Substitutions in an antibody Fv against a putative quinol monooxygenase

The site on this putative quinol monooxygenase from Phenylobacterium sp. mixes small nonpolar side chains with charged and polar ones, so a binder has to bury the former without leaving the latter unpaired. All structures and binding effects described here were computed rather than measured, and they may be mistaken.

Target sequence: MAVIGLAVLLPSAEGRDAVMKALRDAVPKFHAEAGCELYALHESGDEIVIIEKFTDTASLDLHASGEALKAMRRAMKGLVEVKRSEVLNPLPIGGDAGVL

Starting Fv: VH: DVQLQESGPSLVKPSQTLSLTCSVTGDPEKVTAWSWIRKFPGNRLEYMGYVSEYSSALYNPSLKSRISITRDTSKNQYYLDLNSVTTEDTATYYCANLNLDYWGQGTLVTVSA VL: DIVLTQSPATLSVTPGNSVSLSCRASQSVSNHLHWYQQKSHESPRLLIKFASQLESGIPSRFSGSGSGTDFTLSINSVETEDFGMYFCQQFNRFPFTFGGGTKLEIK

Computed backbone of the complex, before any changes:
Amino acid sequence: MAVIGLAVLLPSAEGRDAVMKALRDAVPKFHAEAGCELYALHESGDEIVIIEKFTDTASLDLHASGEALKAMRRAMKGLVEVKRSEVLNPLPIGGDAGVL
Amino acid sequence: DVQLQESGPSLVKPSQTLSLTCSVTGDPEKVTAWSWIRKFPGNRLEYMGYVSEYSSALYNPSLKSRISITRDTSKNQYYLDLNSVTTEDTATYYCANLNLDYWGQGTLVTVSA
Amino acid sequence: DIVLTQSPATLSVTPGNSVSLSCRASQSVSNHLHWYQQKSHESPRLLIKFASQLESGIPSRFSGSGSGTDFTLSINSVETEDFGMYFCQQFNRFPFTFGGGTKLEIK
């Protein structure tokens, strides 16, 4: 069963460029990870909103324990506040349009 | 760095439960998911399953009704219980992180009458 | 389950020569395959990750190639400390599985 993740990041004004660089470096590596079906960046005001989809729990757990994520967190250390970081349970309504 | 060490009995009788402990030292907060792997005589390796800090344990379907992997984070210990063992469960048992780049030294468990 | 078939089962080599070890998957695993070395009475040691990425601290004489179903571990100029077992492992789909191993031994 697919696993959906949500992360909301708030970079500092001075750190925003470095956070975006860290994301640009890391996101293609996340896309190459086993079971990564979606890792998509969005902006909402000053926040960066990330929507993630993984094939199963094992794929999410591999991502969460992986070197690419560790490297990204090191590059962002001190430059970003994590506002939310959650795994979501889908509530599919309306067929294909109701699922990620 | 992270160090892992398995402990538990080296001999278990058929039909009993095999219970092993993985003790983690060094920097245990570096790793969020912990696995058990076993190596049979004849060098066949089997991934048994894992437990993570945030999700339920996930088990190899071949072991699903017999296996339990649990944790006690206050002690930095992770446990394997394998129920109803037979001589075919004789193996060297390893704990490791989910990415399998940190391994314990392994412990041989013999199942014999 | 994804079956990994390693060949040959045993490979005899004179130190200084180069060798290649094969791992074939029963279905595509993309590049989601690791290689491990295991010497007698030791734990497995990660050598190559994601089919071709050399793990930190592993000598450059080790290399990996392939994707999909066919993978190769190469050892250029084998040294005496390289003898032992070699395993491939897929992490593309749970349950994760290992190959049957190749024993590298002195000729």
């Amino acid at each position: 069963m697919a696993v959906i993740g949500l992360a909301v990041l708030l970079p500092s004004a001075e750190g925003r460029d470095a956070v975006m660089k860290a994301l640009r470096d890391a996101v293609p590596k996340f896309h190459a990870e086993a079971g990564c079906e979606l890792y998509a960046l969005h902006e909402s005001g000053d926040e960066i909103v990330i929507i993630e989809k993984f094939t199963d729990t094992a794929s999410l757990d591999l991502h969460a324990s992986g070197e690419a994520l560790k490297a990204m967190r090191r590059a962002m250390k001190g430059l970003v506040e994590v506002k939310r970081s959650e795994v979501l349970n889908p509530l599919p309504i309306g067929g294909d349009a109701g699922v990620l | 760095d992270v160090q892992l060490q398995e402990s538990g009995p080296s001999l278990v009788k058929p039909s009993q439960t095999l219970s092993l402990t993985c003790s983690v030292t060094g920097d245990p907060e570096k790793v969020t998911a912990w696995s058990w792997i076993r190596k049979f005589p004849g060098n066949r390796l089997e991934y048994m399953g894992y437990v993570s800090e945030y999700s339920s344990a996930l088990y190899n379907p071949s072991l699903k009704s017999r296996i339990s992997i649990t944790r006690d984070t206050s002690k930095n210990q992770y446990y394997l219980d394998l129920n109803s063992v037979t001589t075919e469960d004789t193996a060297t048992y390893y704990c490791a992180n989910l990415n399998l780049d940190y391994w314990g030294q392994g412990t041989l468990v013999t199942v014999s009458a | 389950d994804i079956v990994l078939t390693q060949s040959p089962a045993t490979l005899s080599v004179t130190p200084g020569n180069s060798v290649s070890l094969s791992c074939r998957a029963s279905q595509s695993v993309s590049n989601h395959l690791h290689w491990y070395q295991q010497k007698s009475h030791e734990s497995p040691r990660l050598l190559i990750k994601f089919a071709s990425q050399l793990e930190s601290g592993i000598p450059s004489r080790f290399s990996g190639s392939g994707s999909g179903t066919d993978f190769t571990l190469s050892i250029n100029s084998v040294e005496t400390e390289d003898f032992g077992m070699y395993f491939c492992q897929q992490f593309n789909r749970f349950p994760f599985t290992f190959g049957g191993g190749t024993k590298l031994e002195i000729k």

Numbering was sequential along each chain, with binder residues marked heavy or light. The target presented A32, A58, D61, L62, A64, S65, K70 and R73 on helices, and E33 and A34 in a loop. Each variant was compared with the template, the best design up to that point.

Round 1. In the heavy L58H + light F91W variant, predicted recognition of the target was poorer. Heavy L58 (CDR-H2) had rested against target A58, and light F91 (CDR-L3) against target A34 and L62. The variant could not be placed reliably. A polar imidazole may have suited the alanine poorly, or the larger indole may have crowded its neighbours.

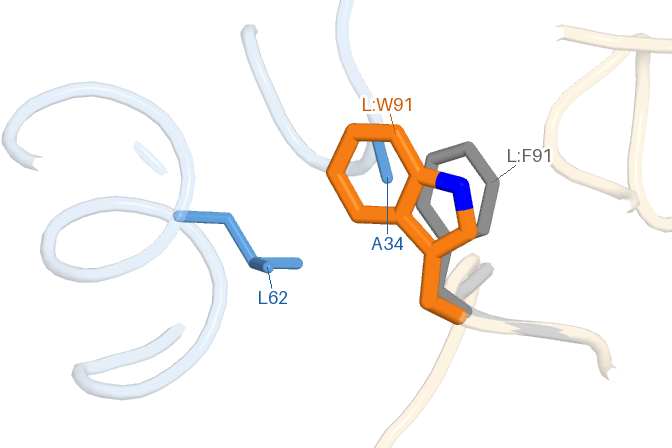
Light F91W overlaid on the template pose near target A34 and L62, with the old side chain gray, the new one orange and target residues blue. Here and below, any dashes link polar atoms that lie close in one sampled model; the discussion ignores those that don't recur across predictions.

Round 2. Once heavy Y50T + light H32G were introduced, the modelled interaction weakened. Heavy Y50 (CDR-H2) had lain against target A58 and D61, hydrogen bonding to D61 and the A58 backbone. Light H32 (CDR-L1) had touched target E33 and A34 and bonded to the backbone of A32 and A34. No dependable pose emerged, but threonine probably lacked the reach of tyrosine, and glycine offered no side chain.

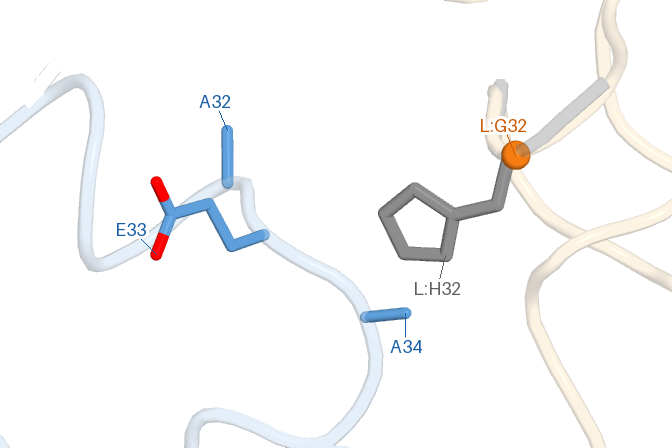
Light H32G overlaid on the template pose near target A32, E33 and A34.

Round 3. For the heavy S52D + heavy L98F variant, predicted affinity fell relative to the template. Heavy S52 (CDR-H2) had grazed target D61, while heavy L98 (CDR-H3) had packed against target D61 and L62. The binding geometry was uncertain. Repulsion between aspartates and crowding by the phenyl ring were both plausible.

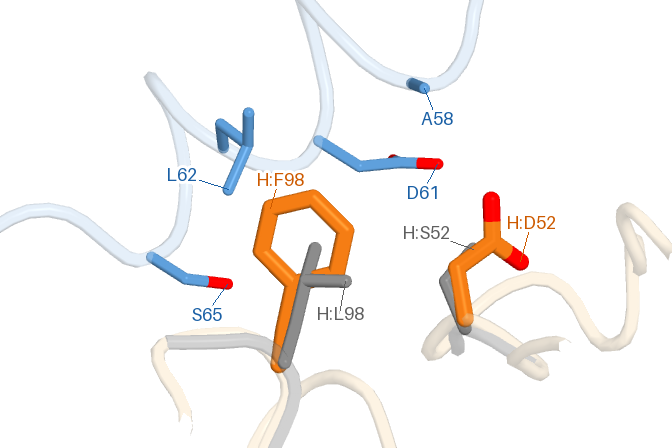
Heavy L98F and S52D overlaid on the template pose near target A58, D61, L62 and S65.

Round 4. In the heavy L98V + light F91G variant, computed recognition was poorer. Both original side chains had covered target L62, and shortening one while deleting the other presumably exposed that hydrophobic surface. No trustworthy pose was available to confirm this.

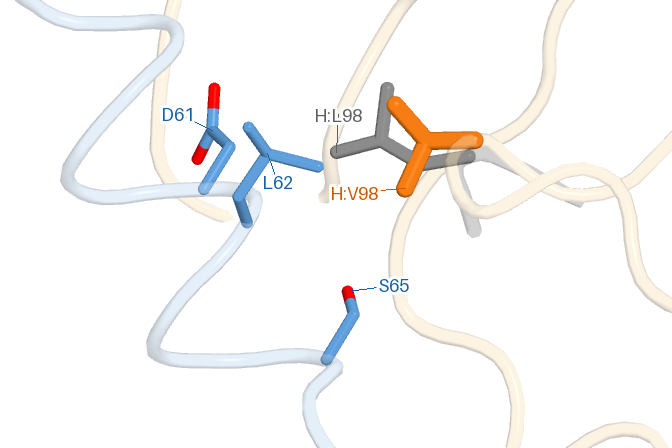
Heavy L98V overlaid on the template pose near target D61, L62 and S65.

Round 5. Once heavy L58N + light F91I were introduced, the predicted interaction remained about the same, and the template was retained. Isoleucine might have replaced some of the ring's nonpolar contact with target A34 and L62, and the leucine against target A58 might have been dispensable. With the pose unresolved, this tolerance remained tentative.

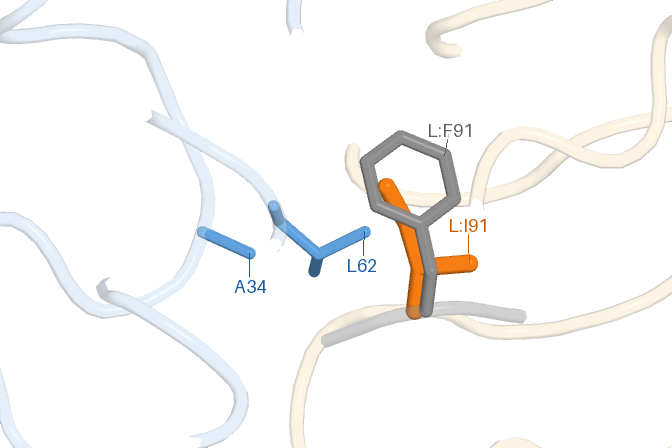
Light F91I beside target A34 and L62.

Round 6. For the heavy E29D + heavy N99H variant, predicted affinity rose, and it became the template. Heavy N99 (CDR-H3) had hydrogen bonded to the backbone of target S65. The histidine packed against target L62 and S65 and bonded to both S65 and the L62 backbone, although light F91 lost contact with L62. A ring combining packing with hydrogen bonding seemed well suited to this partly polar surface. Heavy position 29 (CDR-H1) made no stable contact before or after, so histidine was the likelier contributor, though it was not tested alone.

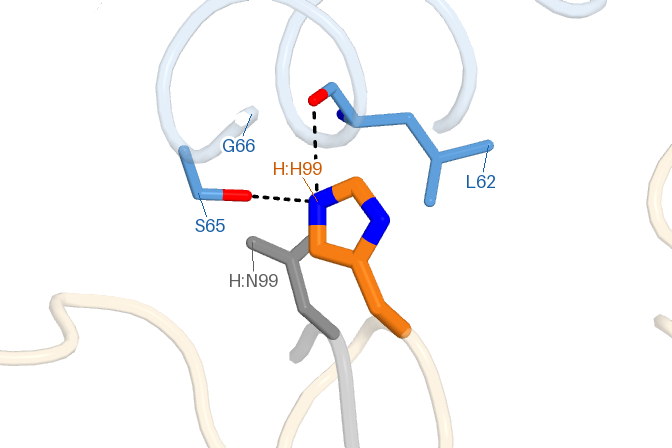
Heavy N99H beside target L62, S65 and G66.

Round 7. In the heavy H99S + light N92S variant, predicted recognition was much poorer, and no reliable pose was found. Light N92 (CDR-L3) had only brushed target A34 and G35. The loss therefore more likely arose at heavy 99, where serine could hardly reproduce the ring's contacts with target L62 and S65.

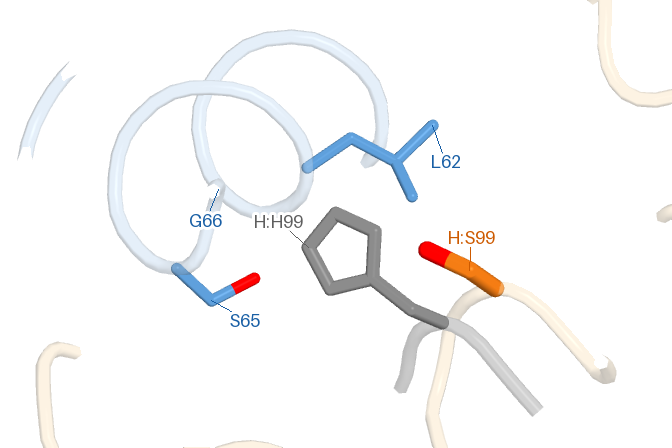
Heavy H99S beside target L62, S65 and G66.

Round 8. Once light N92Q + light F94I were introduced, the modelled interaction weakened sharply. Light F94 (CDR-L3) had covered target A58, and branched isoleucine may have fitted there less well than a flat ring. The longer glutamine might also have crowded the loop around target A34. The uncertain pose left both explanations open.

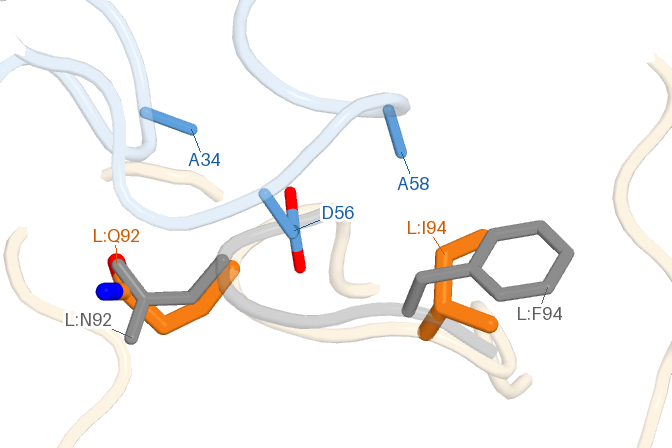
Light F94I and N92Q near target A34, D56 and A58.

Round 9. For the heavy Y50N + light H32L variant, predicted affinity fell steeply, with no well-defined pose. As in round 2, both positions lost their rings. Asparagine was probably too short to preserve the tyrosine's contacts with target A58 and D61, while leucine offered neither a flat face for target E33 and A34 nor a hydrogen bond for the A32 backbone.

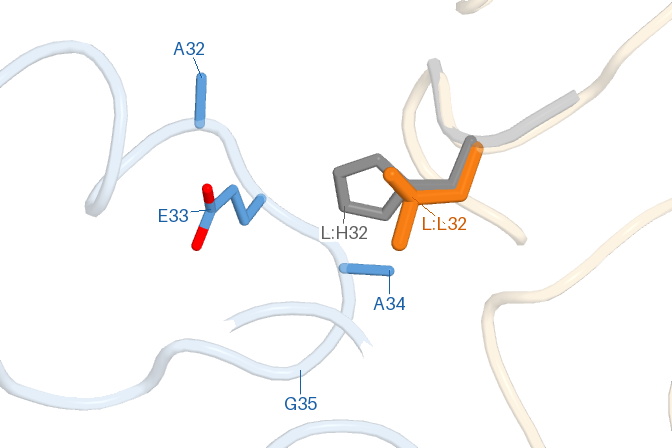
Light H32L overlaid on the template pose near target A32, E33, A34 and G35.

Round 10. In the heavy S52D variant, predicted recognition was much poorer. In this template, heavy S52 hydrogen bonded to target D61. Although the variant's placement was uncertain, this single substitution pointed to repulsion between neighbouring carboxylates, which may also have contributed in round 3.

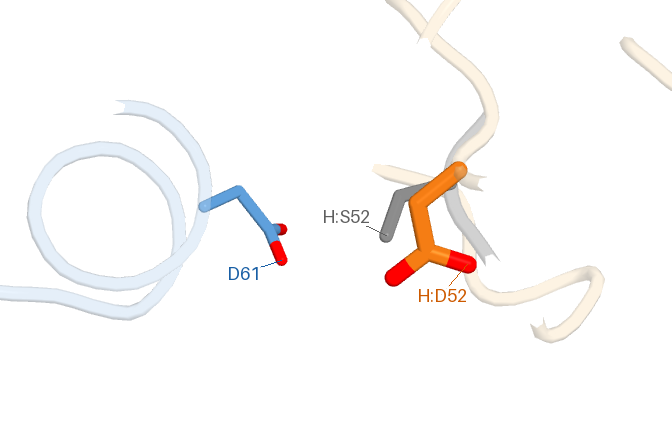
Heavy S52D overlaid on the template pose near target D61.

Round 11. Once heavy T32D + heavy E53L were introduced, the modelled interaction strengthened, and both were carried forward. Heavy T32 (CDR-H1) had by then been only skimming target S65. The aspartate packed against S65 and formed a salt bridge with target K70, while light H32 lost contact with target E33. Charge pairing was the apparent benefit. Heavy 53 (CDR-H2) had no persistent contact in either form, but removing its negative charge could also have mattered.

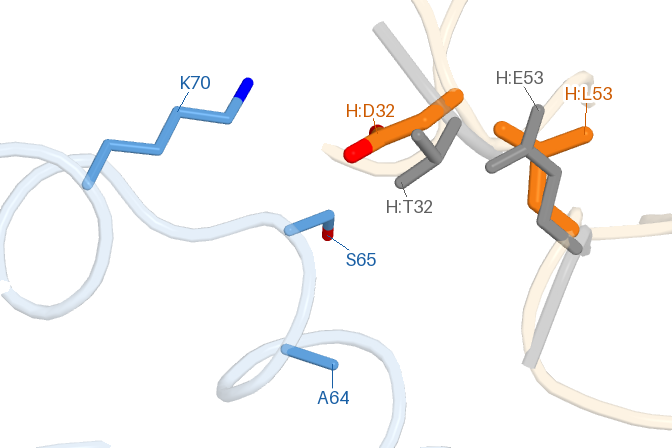
Heavy T32D and E53L near target A64, S65 and K70.

Round 12. For the heavy V31W + heavy S52A variant, predicted affinity rose, making it the template. Heavy V31 (CDR-H1) had made no lasting contact, whereas tryptophan lay against target R73, a favorable partner for an aromatic face. Alanine gave up the serine's hydrogen bond to target D61, suggesting that this bond was expendable. Heavy D29 gained contact with target K70, while heavy D32 lost its packing against target S65 and heavy Y54 against target A64. The tryptophan plausibly drove the gain but was not isolated.

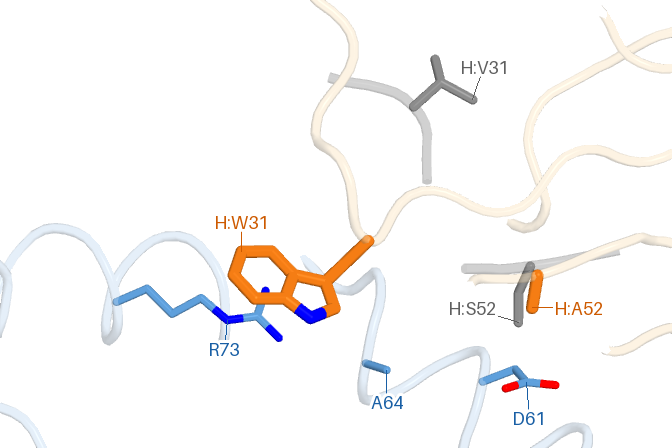
Heavy V31W and S52A near target D61, A64 and R73, with the previous binder overlaid on the new pose.

Round 13. In the light H32F variant, predicted recognition was better, and the substitution was kept. Histidine had touched target A34 and hydrogen bonded to the A32 backbone. Phenylalanine lost that bond but packed across target A32, E33 and A34. Broader nonpolar coverage apparently outweighed the polar contact. The earlier glycine and leucine variants were consistent with a preference for a ring, although both had also lacked heavy Y50.

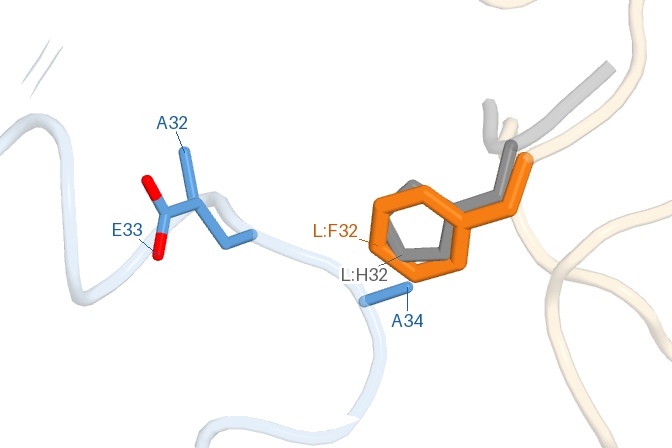
Light H32F beside target A32, E33 and A34.

Round 14. Once heavy Y50R + heavy H99Y were introduced, the modelled interaction weakened greatly, and no convincing pose remained. Arginine could in principle have paired with target D61, but it removed the ring lying on target A58. Tyrosine may have been too long to reproduce the histidine's hydrogen bonds to target S65 and the L62 and S65 backbone. Either substitution could have been responsible.

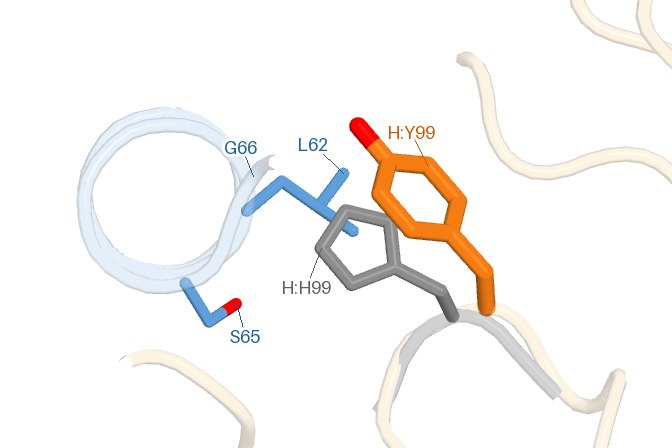
Heavy H99Y overlaid on the template pose near target L62, S65 and G66.

Round 15. For the heavy S55T variant, predicted affinity fell, and the template was unchanged. Heavy S55 (CDR-H2) no longer held its initial hydrogen bond to target D61, whereas threonine both bonded to and packed against that residue. These added contacts did not explain the decline.

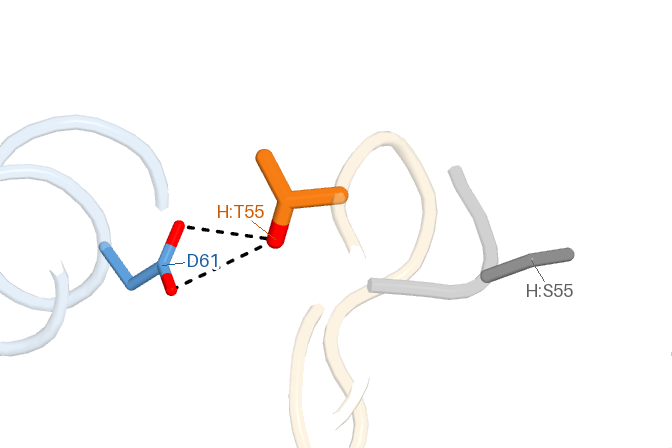
Heavy S55T beside target D61, with the template overlaid on the new pose.

The best design came from round 13 and carried heavy E29D + V31W + T32D + S52A + E53L + N99H, together with light H32F. Its interface was modelled with confidence, and its predicted binding was far better than that of the starting Fv.

Final Fv: VH: DVQLQESGPSLVKPSQTLSLTCSVTGDPDKWDAWSWIRKFPGNRLEYMGYVALYSSALYNPSLKSRISITRDTSKNQYYLDLNSVTTEDTATYYCANLHLDYWGQGTLVTVSA VL: DIVLTQSPATLSVTPGNSVSLSCRASQSVSNFLHWYQQKSHESPRLLIKFASQLESGIPSRFSGSGSGTDFTLSINSVETEDFGMYFCQQFNRFPFTFGGGTKLEIK

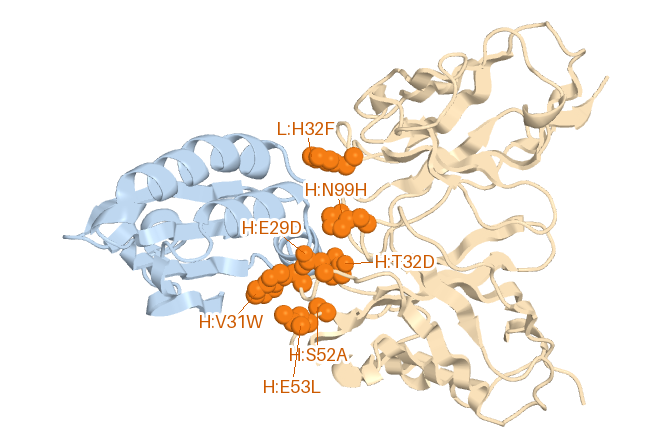
The final complex, with the target pale blue, the binder pale orange and side chains differing from the start as orange spheres.

Overall, the predictions favored rings and leucines over the target's nonpolar surface: light F32 across A32 to A34, light F91 on A34, heavy L58 and light F94 on A58, and heavy L98 and light F96 on L62. They favored rings that also hydrogen bond where the surface was mixed, with heavy Y50 at target A58 and D61 and heavy H99 at target L62 and S65. The target's basic residues were matched by heavy D32 and D29 at K70 and heavy W31 at R73.

The predictions most clearly disfavored an acid at heavy 52, beside target D61, and also went against threonine at heavy 55. Paired substitutions suggested avoiding replacement of heavy Y50, heavy H99 or light F94, resizing of heavy L98, and glycine or leucine at light 32.